# A nanobody against a DUF736 domain-containing protein

The target was a DUF736 domain-containing protein from *Maritalea myrionectae*.

Target sequence: MTNEPNIIRFESAEIIGSKGEGRLATLTFDELIFAEPVNSDNEKAPTHQLFANSPRGARVQIGAIWQRENQKGEPYLSITIPQLHFRANLGKAAGQDEQEVQAIIPWNS

Starting nanobody, numbered sequentially along the chain: QVQLQESGGGLVQPGGSLRLSCAASGSTIRRASLGWYRQPPGKQREWVATISFKGRTNYADSVKGRFAISRDNAKNTVYLQMNDLKPEDTAVYYCNAAVLNRESWGQGTQVTVSS

A model of the two together, with the target as the first chain:
């Protein structure tokens, strides 16, 4: 369900390598977003490119999803959308055990 | 989904060395956190060593200085070099690969340290 705000659903529980669709809702931006997996052997490349549709339906690359590592060495995924100055982590959605359903958790929330 | 197969176990005398290998198939390990666990006879499975996707290593206190985990992403393989082996290292050793919260486990390889 792409109608739930600040949720992105991937086609597979193996999120890296899988397409995703979701909705990012902020005070100034409320649009469907699309994650396309990046086909790269470089682990420093983004895992996905992020897209949204312009008002007239053009597909616009708005940012990326990245695999990061916390201070304990544990991997996580993050989103950057530079034009919005937006950064977030992906995490387990409240009330969901499905790995393909990820909450968009802003860094400064 | 990554599939894991361990090899290199066997019988070794105390003070000896073994090198375990864990070959991955089905998916690349480049973005995975990799680990070794062991289950001694009659005991619960315990953590041994981890290597992150960026190469950061961590070890259980009982094996520090004796064991070394490494990875070869091009060969899709993770290794455990075990030196100065002791009878208490006797266990079935399992390879683990995790991408985010999804884990895969190998079937295990027996290591027996006995005089």
């Amino acid at each position: 369900m792409t109608n739930e705000p600040n949720i992105i659903r991937f086609e597979s529980a193996e999120i890296i390598g899988s397409k995703g669709e979701g909705r990012l809702a902020t005070l100034t931006f409320d649009e469907l977003i699309f994650a396309e997996p990046v086909n790269s052997d470089n682990e420093k490349a983004p895992t996905h490119q992020l897209f949204a549709n312009s008002p007239r339906g053009a597909r616009v690359q708005i940012g990326a999803i990245w695999q990061r590592e916390n201070q304990k060495g544990e991997p996580y995924l993050s989103i950057t959308i530079p034009q919005l100055h937006f950064r977030a982590n992906l995490g387990k959605a409240a009330g969901q055990d499905e790995q393909e359903v990820q909450a968009i958790i802003p860094w400064n929330s | 989904q990554v599939q894991l197969q361990e090899s290199g176990g066997g019988l070794v005398q105390p003070g000896g060395s073994l090198r375990l290998s864990c070959a991955a198939s089905g998916s690349t390990i480049r973005r995975a956190s990799l680990g070794w666990y062991r289950q001694p006879p009659g005991k619960q499975r315990e953590w041994v060593a981890t290597i992150s996707f960026k190469g950061r290593t961590n070890y259980a206190d009982s094996v520090k200085g004796r064991f070394a985990i490494s990875r070869d992403n091009a060969k899709n393989t993770v290794y455990l070099q075990m030196n100065d082996l002791k009878p208490e290292d006797t266990a079935v050793y399992y390879c683990n690969a995790a991408v985010l919260n999804r884990e895969s486990w190998g079937q295990g390889t027996q290591v027996t340290v006995s005089s």

All structures and binding effects described here were predicted by computation, and none is an experimental result.

## CDR2 and the target strand around Arg68

The first mutant changed phenylalanine 53 to aspartate in the binder's CDR2, and predicted binding was much weaker. Phe53 had rested against the target's Gln67, Arg68 and Pro75. With aspartate, the complex could not be modelled reliably, so no new contacts could be assigned. A carboxylate might seem a natural partner for Arg68, but a short, charged side chain probably could not replace the broad face of the ring.

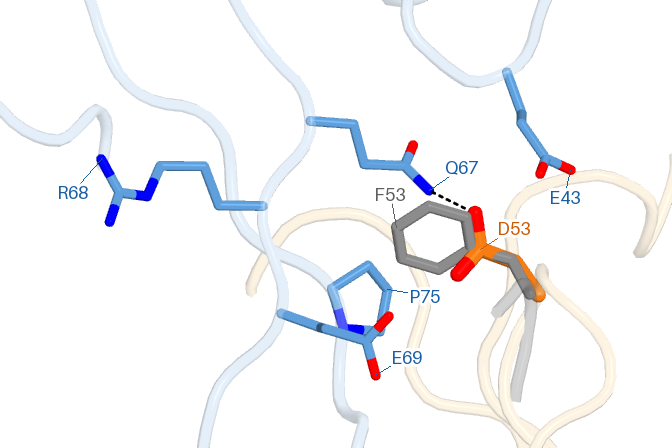
Phenylalanine 53 to aspartate near Gln67, Arg68 and Pro75, with the old side chain in gray, the new one in orange and target residues in blue. Dashes in these pictures mark polar contacts in a single prediction; the description keeps to bonds found in a majority of the models.

The next mutant combined two CDR2 changes, phenylalanine 53 to methionine and arginine 56 to phenylalanine. It scored far below the parent sequence. Besides removing the ring at 53, it took away the side chain that had hydrogen-bonded to the backbone of the target's Gln71, a bond that a phenyl group cannot make. No dependable binding arrangement emerged, and this mutant alone could not show which change was responsible.

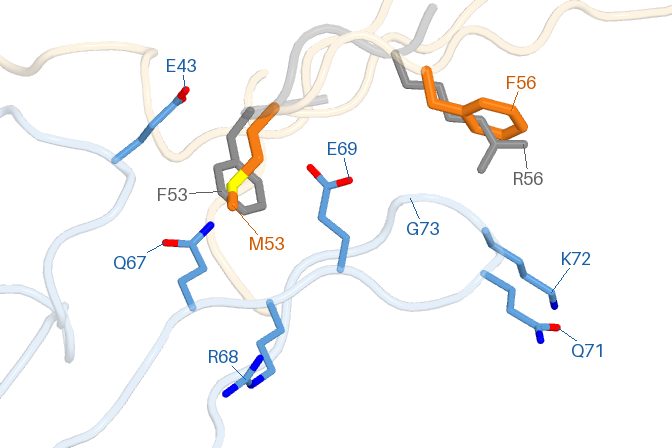
Phenylalanine 53 to methionine and arginine 56 to phenylalanine, beside the target's Gln67, Arg68, Glu69 and Gln71.

Changing phenylalanine 53 to asparagine lowered predicted affinity sharply. Again the binder's placement was uncertain, and nothing could be identified as replacing the contacts with the target's Gln67, Arg68 and Pro75. Asparagine resembles aspartate in size but is neutral, so negative charge alone was unlikely to explain the earlier result. The starting design remained the parent sequence.

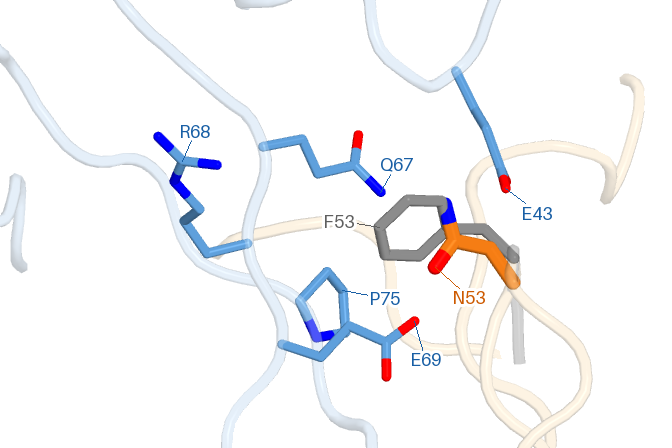
Phenylalanine 53 to asparagine, with the target's Gln67, Arg68, Glu69 and Pro75.

## CDR3 and CDR1 near the target's Ala13 to Ile16 loop

In CDR3, arginine 102 was changed to leucine, and predicted binding was stronger. Arg102 had lain against the target's Ala13 without forming a salt bridge to the neighboring Glu14. Leu102 touched both residues. A compact hydrocarbon side chain probably suited the alanine methyl group and the nonpolar portion of the glutamate better than an unpaired charge did. This mutant became the parent sequence.

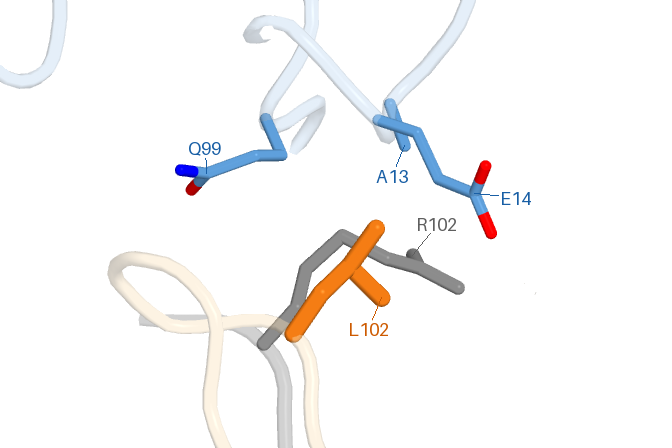
Arginine 102 to leucine, next to the target's Ala13 and Glu14.

A mutant with arginine 31 changed to lysine, in CDR1, was expected to be a weaker binder. Arg31 had contacted the target's Ile16, Glu43 and Thr47 and formed hydrogen bonds to the backbone of Glu43, Ala45 and Pro46. It also bonded to Gln67 through both its side chain and its own backbone. Lys31 touched only Ile16 and Gln67 and retained just the bond from its own backbone. A new hydrogen bond from the binder's Asn73 to the target's Glu43 did not make up the difference.

Since the positive charge was preserved, the loss probably reflected geometry. Arginine's flat guanidinium group spreads its hydrogen-bond donors over three nitrogens and can reach several backbone carbonyls at once, whereas lysine ends in a single amino group.

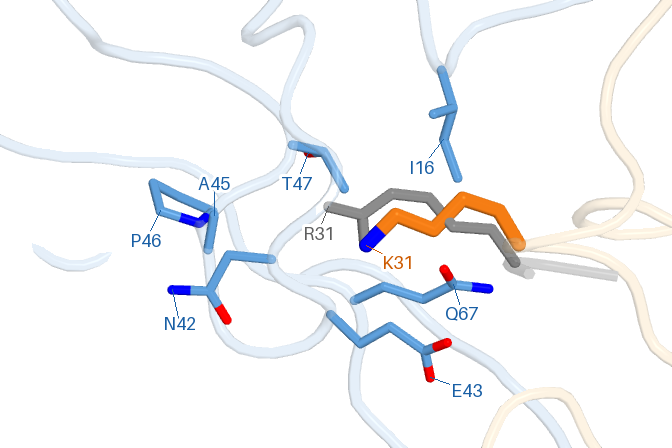
Arginine 31 to lysine, among the target's Ile16, Glu43, Ala45, Pro46, Thr47 and Gln67.

With valine 99 changed to leucine in CDR3, predicted affinity decreased. Val99 had sat against the target's Ile16, but Leu99 only grazed Ile16 and Gln67. The binder's Arg31 also lost its hydrogen bond to the backbone of the target's Pro46. Leucine branches one carbon farther from the backbone than valine does, and that shape may have fitted less well in this parent sequence. Valine was kept.

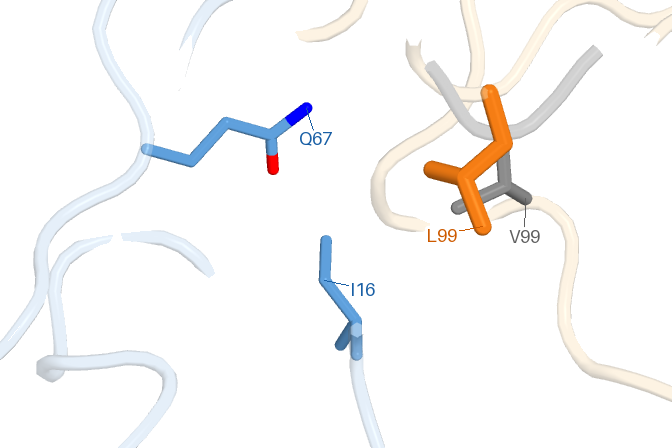
Valine 99 to leucine, near the target's Ile16 and Gln67.

## CDR2 and CDR1 around the target's Gln67 and Glu69

Phenylalanine 53 to methionine, now made as a single change, scored far below the parent sequence. The ring had covered the target's Gln67, Arg68, Glu69 and Pro75, while the methionine mutant gave no trustworthy model of the complex. Methionine is large and nonpolar but also flexible, which suggested that the site needed a rigid, flat surface. This change could have accounted for the earlier double mutant's result by itself, leaving the effect of phenylalanine at 56 unknown.

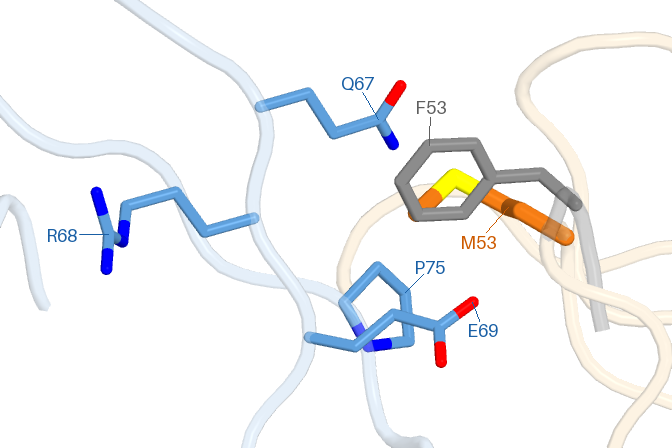
Phenylalanine 53 to methionine, opposite the target's Gln67, Arg68, Glu69 and Pro75.

At the adjacent CDR2 position, lysine 54 was changed to leucine, and predicted affinity increased. Lys54 had leaned on the target's Glu69 without making a salt bridge. Leu54 kept that contact and added one with the target's Lys44. Nearby, the binder's Phe53 exchanged its contact with Glu69 for one with Glu43, and Arg31 rested against Gln67 in place of a side-chain hydrogen bond.

Although the target's Lys44 and Glu69 end in charges, their hydrocarbon stems offer nonpolar surface. Leucine probably used that surface, and removing a positive charge near Lys44 may also have helped. The change was carried forward alongside Leu102.

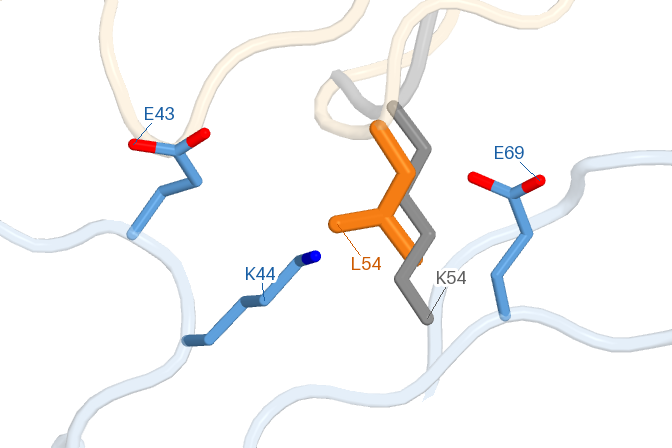
Lysine 54 to leucine, with the target's Glu43, Lys44 and Glu69.

Predicted binding became much weaker when arginine 31 in CDR1 was changed to glycine. This removed the whole side chain that had touched the target's Ile16, Glu43, Thr47 and Gln67 and bonded to the backbone of residues 43, 45 and 46. The mutant could not be placed on the target with any confidence. Taken with the milder loss for lysine, this suggested that both the long stem and the guanidinium group mattered, although glycine may also have loosened the loop.

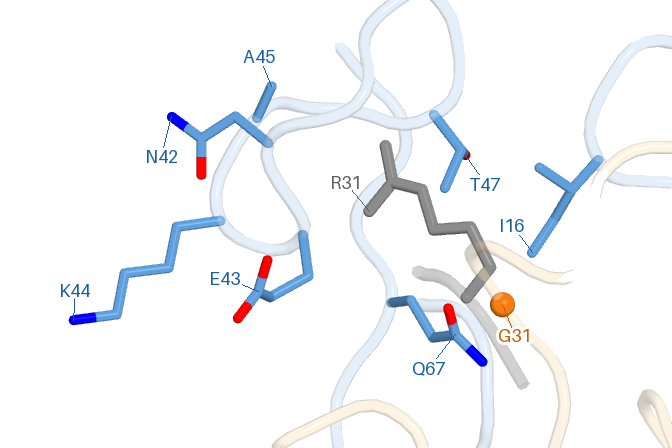
Arginine 31 to glycine, shown with the target's Ile16, Glu43, Ala45, Thr47 and Gln67.

## The target's Leu77 patch and the CDR2 contacts

Changing leucine 100 to tyrosine in CDR3 left predicted binding essentially unchanged. Leu100 had contacted the target's Ile15, Ile16, Pro75 and Leu77. Tyr100 kept Ile15 and Leu77, gave up the other two, and reached Tyr76, Leu90 and Gln102, with hydrogen bonds to Gln102 and the Leu90 backbone. The binder's Asn101 gained a bond to the backbone of the target's Gln99, while Phe53 lost touch with Pro75.

The patch thus had room for a ring, yet the new contacts brought no net predicted benefit. The lost contacts, or the cost of taking a hydroxyl group out of water, may have offset them. The parent sequence kept its leucine.

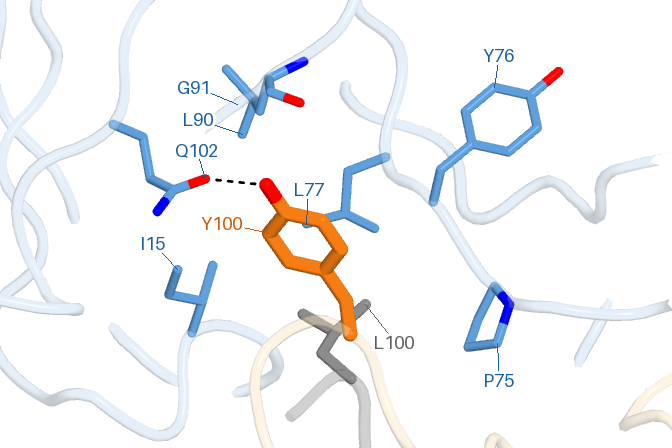
Leucine 100 to tyrosine, among the target's Ile15, Tyr76, Leu77, Leu90 and Gln102.

The mutant with leucine 54 changed to alanine in CDR2 scored below the parent sequence. Where leucine had spanned the target's Lys44 and Glu69, alanine only brushed Glu69. New contacts from the binder's Gln1 to Glu14 and from Phe53 to Glu69 did not compensate. Both side chains are uncharged, so leucine's advantage here probably came from its reach and nonpolar bulk.

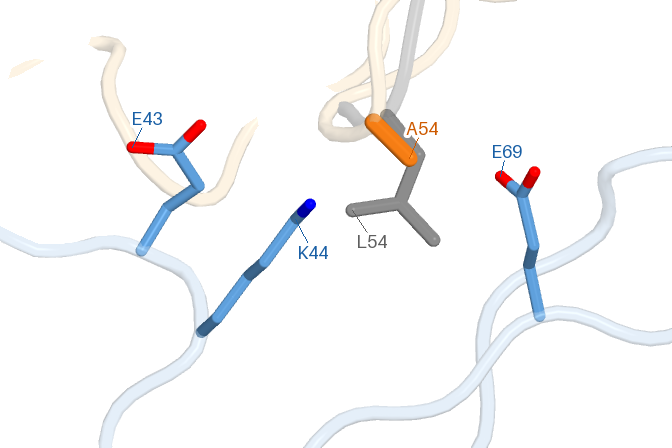
Leucine 54 to alanine, near the target's Lys44 and Glu69.

Leucine 100 to arginine, in CDR3, produced a large decrease in predicted affinity. Of leucine's contacts with the target's Ile15, Ile16, Pro75 and Leu77, arginine kept only Leu77, adding a hydrogen bond to Gln102. The binder's Arg31 also lost its packing against the target's Gln67. Since the bulky tyrosine had been tolerated, the likely difficulty was a charge placed on a mostly nonpolar patch with no acidic partner.

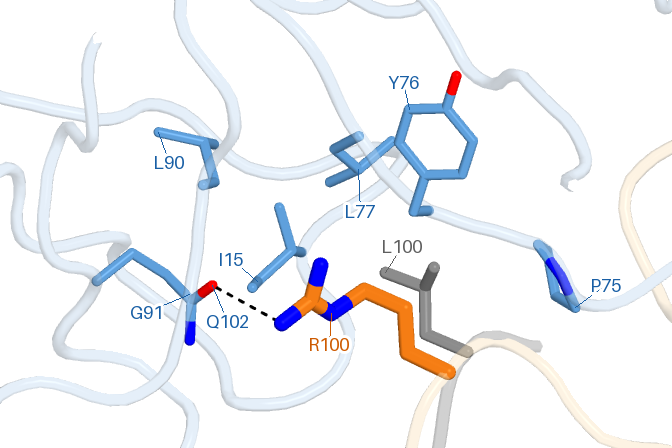
Leucine 100 to arginine, with the target's Ile15, Pro75, Leu77 and Gln102.

Changing phenylalanine 53 to leucine in CDR2 gave what was expected to be a much weaker binder. In this parent sequence, the ring lay against the target's Glu43, Gln67, Arg68 and Pro75. With leucine, no reliable complex was obtained. Branched, flexible, polar and charged replacements had now all fared alike, pointing to the size and flatness of the aromatic ring as the probable requirement.

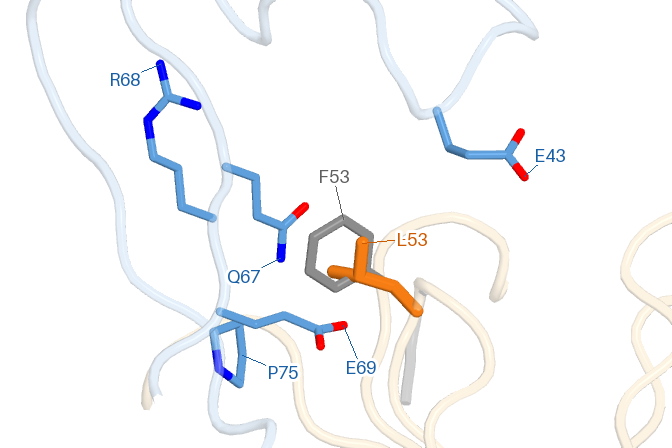
Phenylalanine 53 to leucine, beside the target's Glu43, Gln67, Arg68 and Pro75.

## The target surface around Pro75

One mutant combined serine 33 to leucine in CDR1 with leucine 100 to phenylalanine in CDR3, and it scored above the parent sequence. Ser33 had made only marginal contact with the target's Pro75, whereas Leu33 lay along Gly73, Glu74 and Pro75. Phe100 gave up leucine's contacts with Ile16 and Pro75 but covered Ile15, Tyr76, Leu77, Leu90 and Gln102, as tyrosine had, without a hydroxyl group to accommodate. Elsewhere in the binder, Ser52 met the target's Gly73, Phe53 traded Pro75 for Glu69, and Asn101 hydrogen-bonded to the backbone of Ala13.

Both changes plausibly buried more nonpolar surface, but neither was made alone, so the gain could not be divided between them. Both entered the parent sequence.

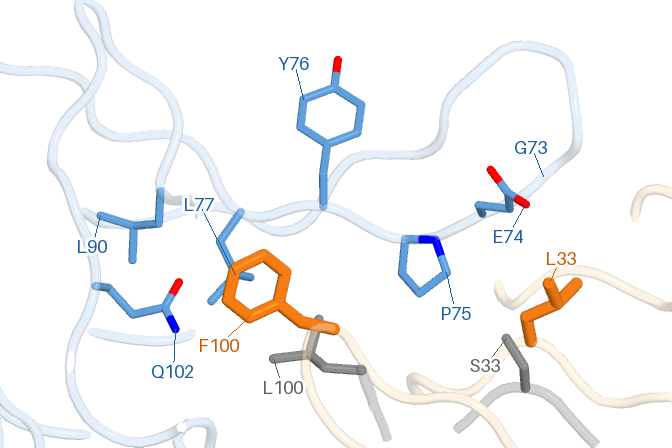
Serine 33 to leucine and leucine 100 to phenylalanine, with the target's Gly73, Glu74, Pro75, Tyr76, Leu77, Leu90 and Gln102.

Valine 99 to leucine was tried again in CDR3 of this new parent sequence, and predicted affinity stayed about level. Either side chain merely skimmed the target's Pro75. Valine no longer rested on the target's Ile16, so there may have been less to lose than before. Leucine offered no advantage in either setting and was not adopted.

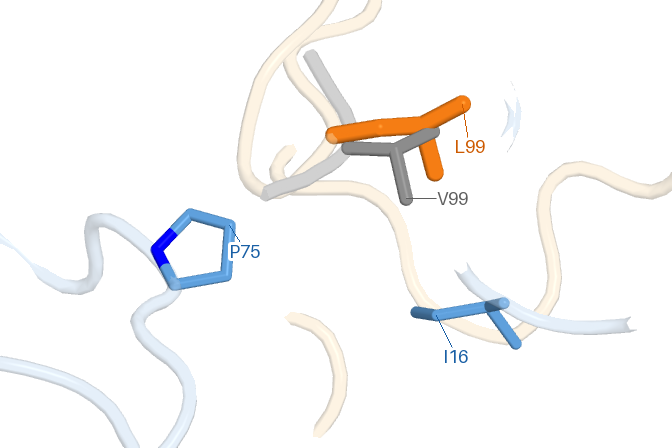
Valine 99 to leucine, shown with the target's Ile16 and Pro75.

When leucine 33 in CDR1 was changed to asparagine, predicted binding was far weaker. Asn33 formed a hydrogen bond to the backbone of the target's Gly73 but lost leucine's packing along Gly73, Glu74 and Pro75. The binder also lost the packing of Arg31 on Gln67 and of Ser52 on Gly73, as well as the bond from Arg56 to the Gln71 backbone. Asparagine is close to leucine in size, so nonpolar character probably mattered here, and the wider losses suggested that Leu33 helped seat its neighbors. This comparison did not establish how much leucine had gained over the original serine.

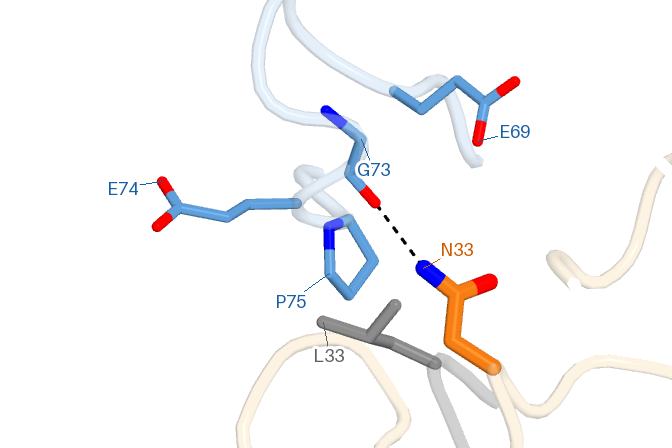
Leucine 33 to asparagine, along the target's Gly73, Glu74 and Pro75.

## The assembled interface

The best design carried four changes: serine 33 to leucine, lysine 54 to leucine, leucine 100 to phenylalanine and arginine 102 to leucine. Its interface was modelled with confidence, and it was expected to be a much stronger binder than the starting nanobody.

Final sequence: QVQLQESGGGLVQPGGSLRLSCAASGSTIRRALLGWYRQPPGKQREWVATISFLGRTNYADSVKGRFAISRDNAKNTVYLQMNDLKPEDTAVYYCNAAVFNLESWGQGTQVTVSS

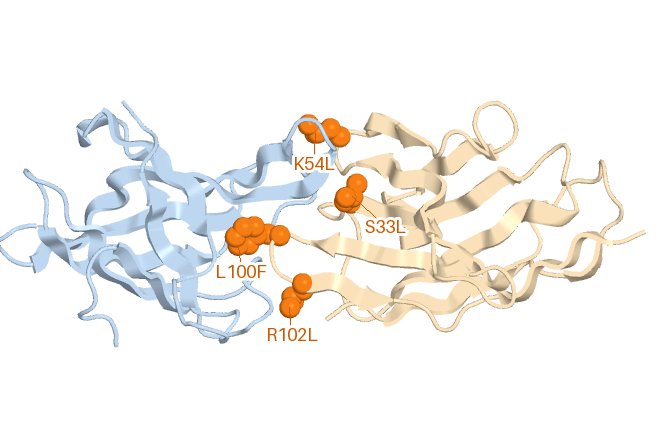
The whole final complex, with the target in pale blue, the binder in pale orange and the side chains that differ from the start as orange spheres.

The predictions favored keeping two original binder residues as anchors. Arginine at 31 bonded to the backbone of the target's Glu43, Ala45 and Pro46, and even lysine was an inadequate substitute. Phenylalanine at 53 lay across the target's Gln67 to Glu69 strand, where every replacement tried was strongly disfavored, although no other aromatic residue was tested.

Around these anchors, the predictions favored nonpolar side chains large enough to reach the target: leucine at 33 against Gly73 to Pro75, leucine at 54 against Lys44 and Glu69, and leucine at 102 against Ala13 and Glu14. Position 100 accepted leucine or an aromatic ring on the patch around the target's Ile15 and Leu77, with phenylalanine in the best design. The binder's Arg30 and Arg56 formed modelled salt bridges with the target's Asp41 and Glu69, respectively, but neither was changed on its own.

The changes to avoid, according to the predictions, were removing either anchor, placing arginine at 100 or asparagine at 33, and shortening 54 to alanine. Enlarging valine 99 to leucine brought no benefit. On this target, the models favored well-fitted nonpolar contact even beside charged residues, and an added hydrogen bond did not repay the loss of that contact.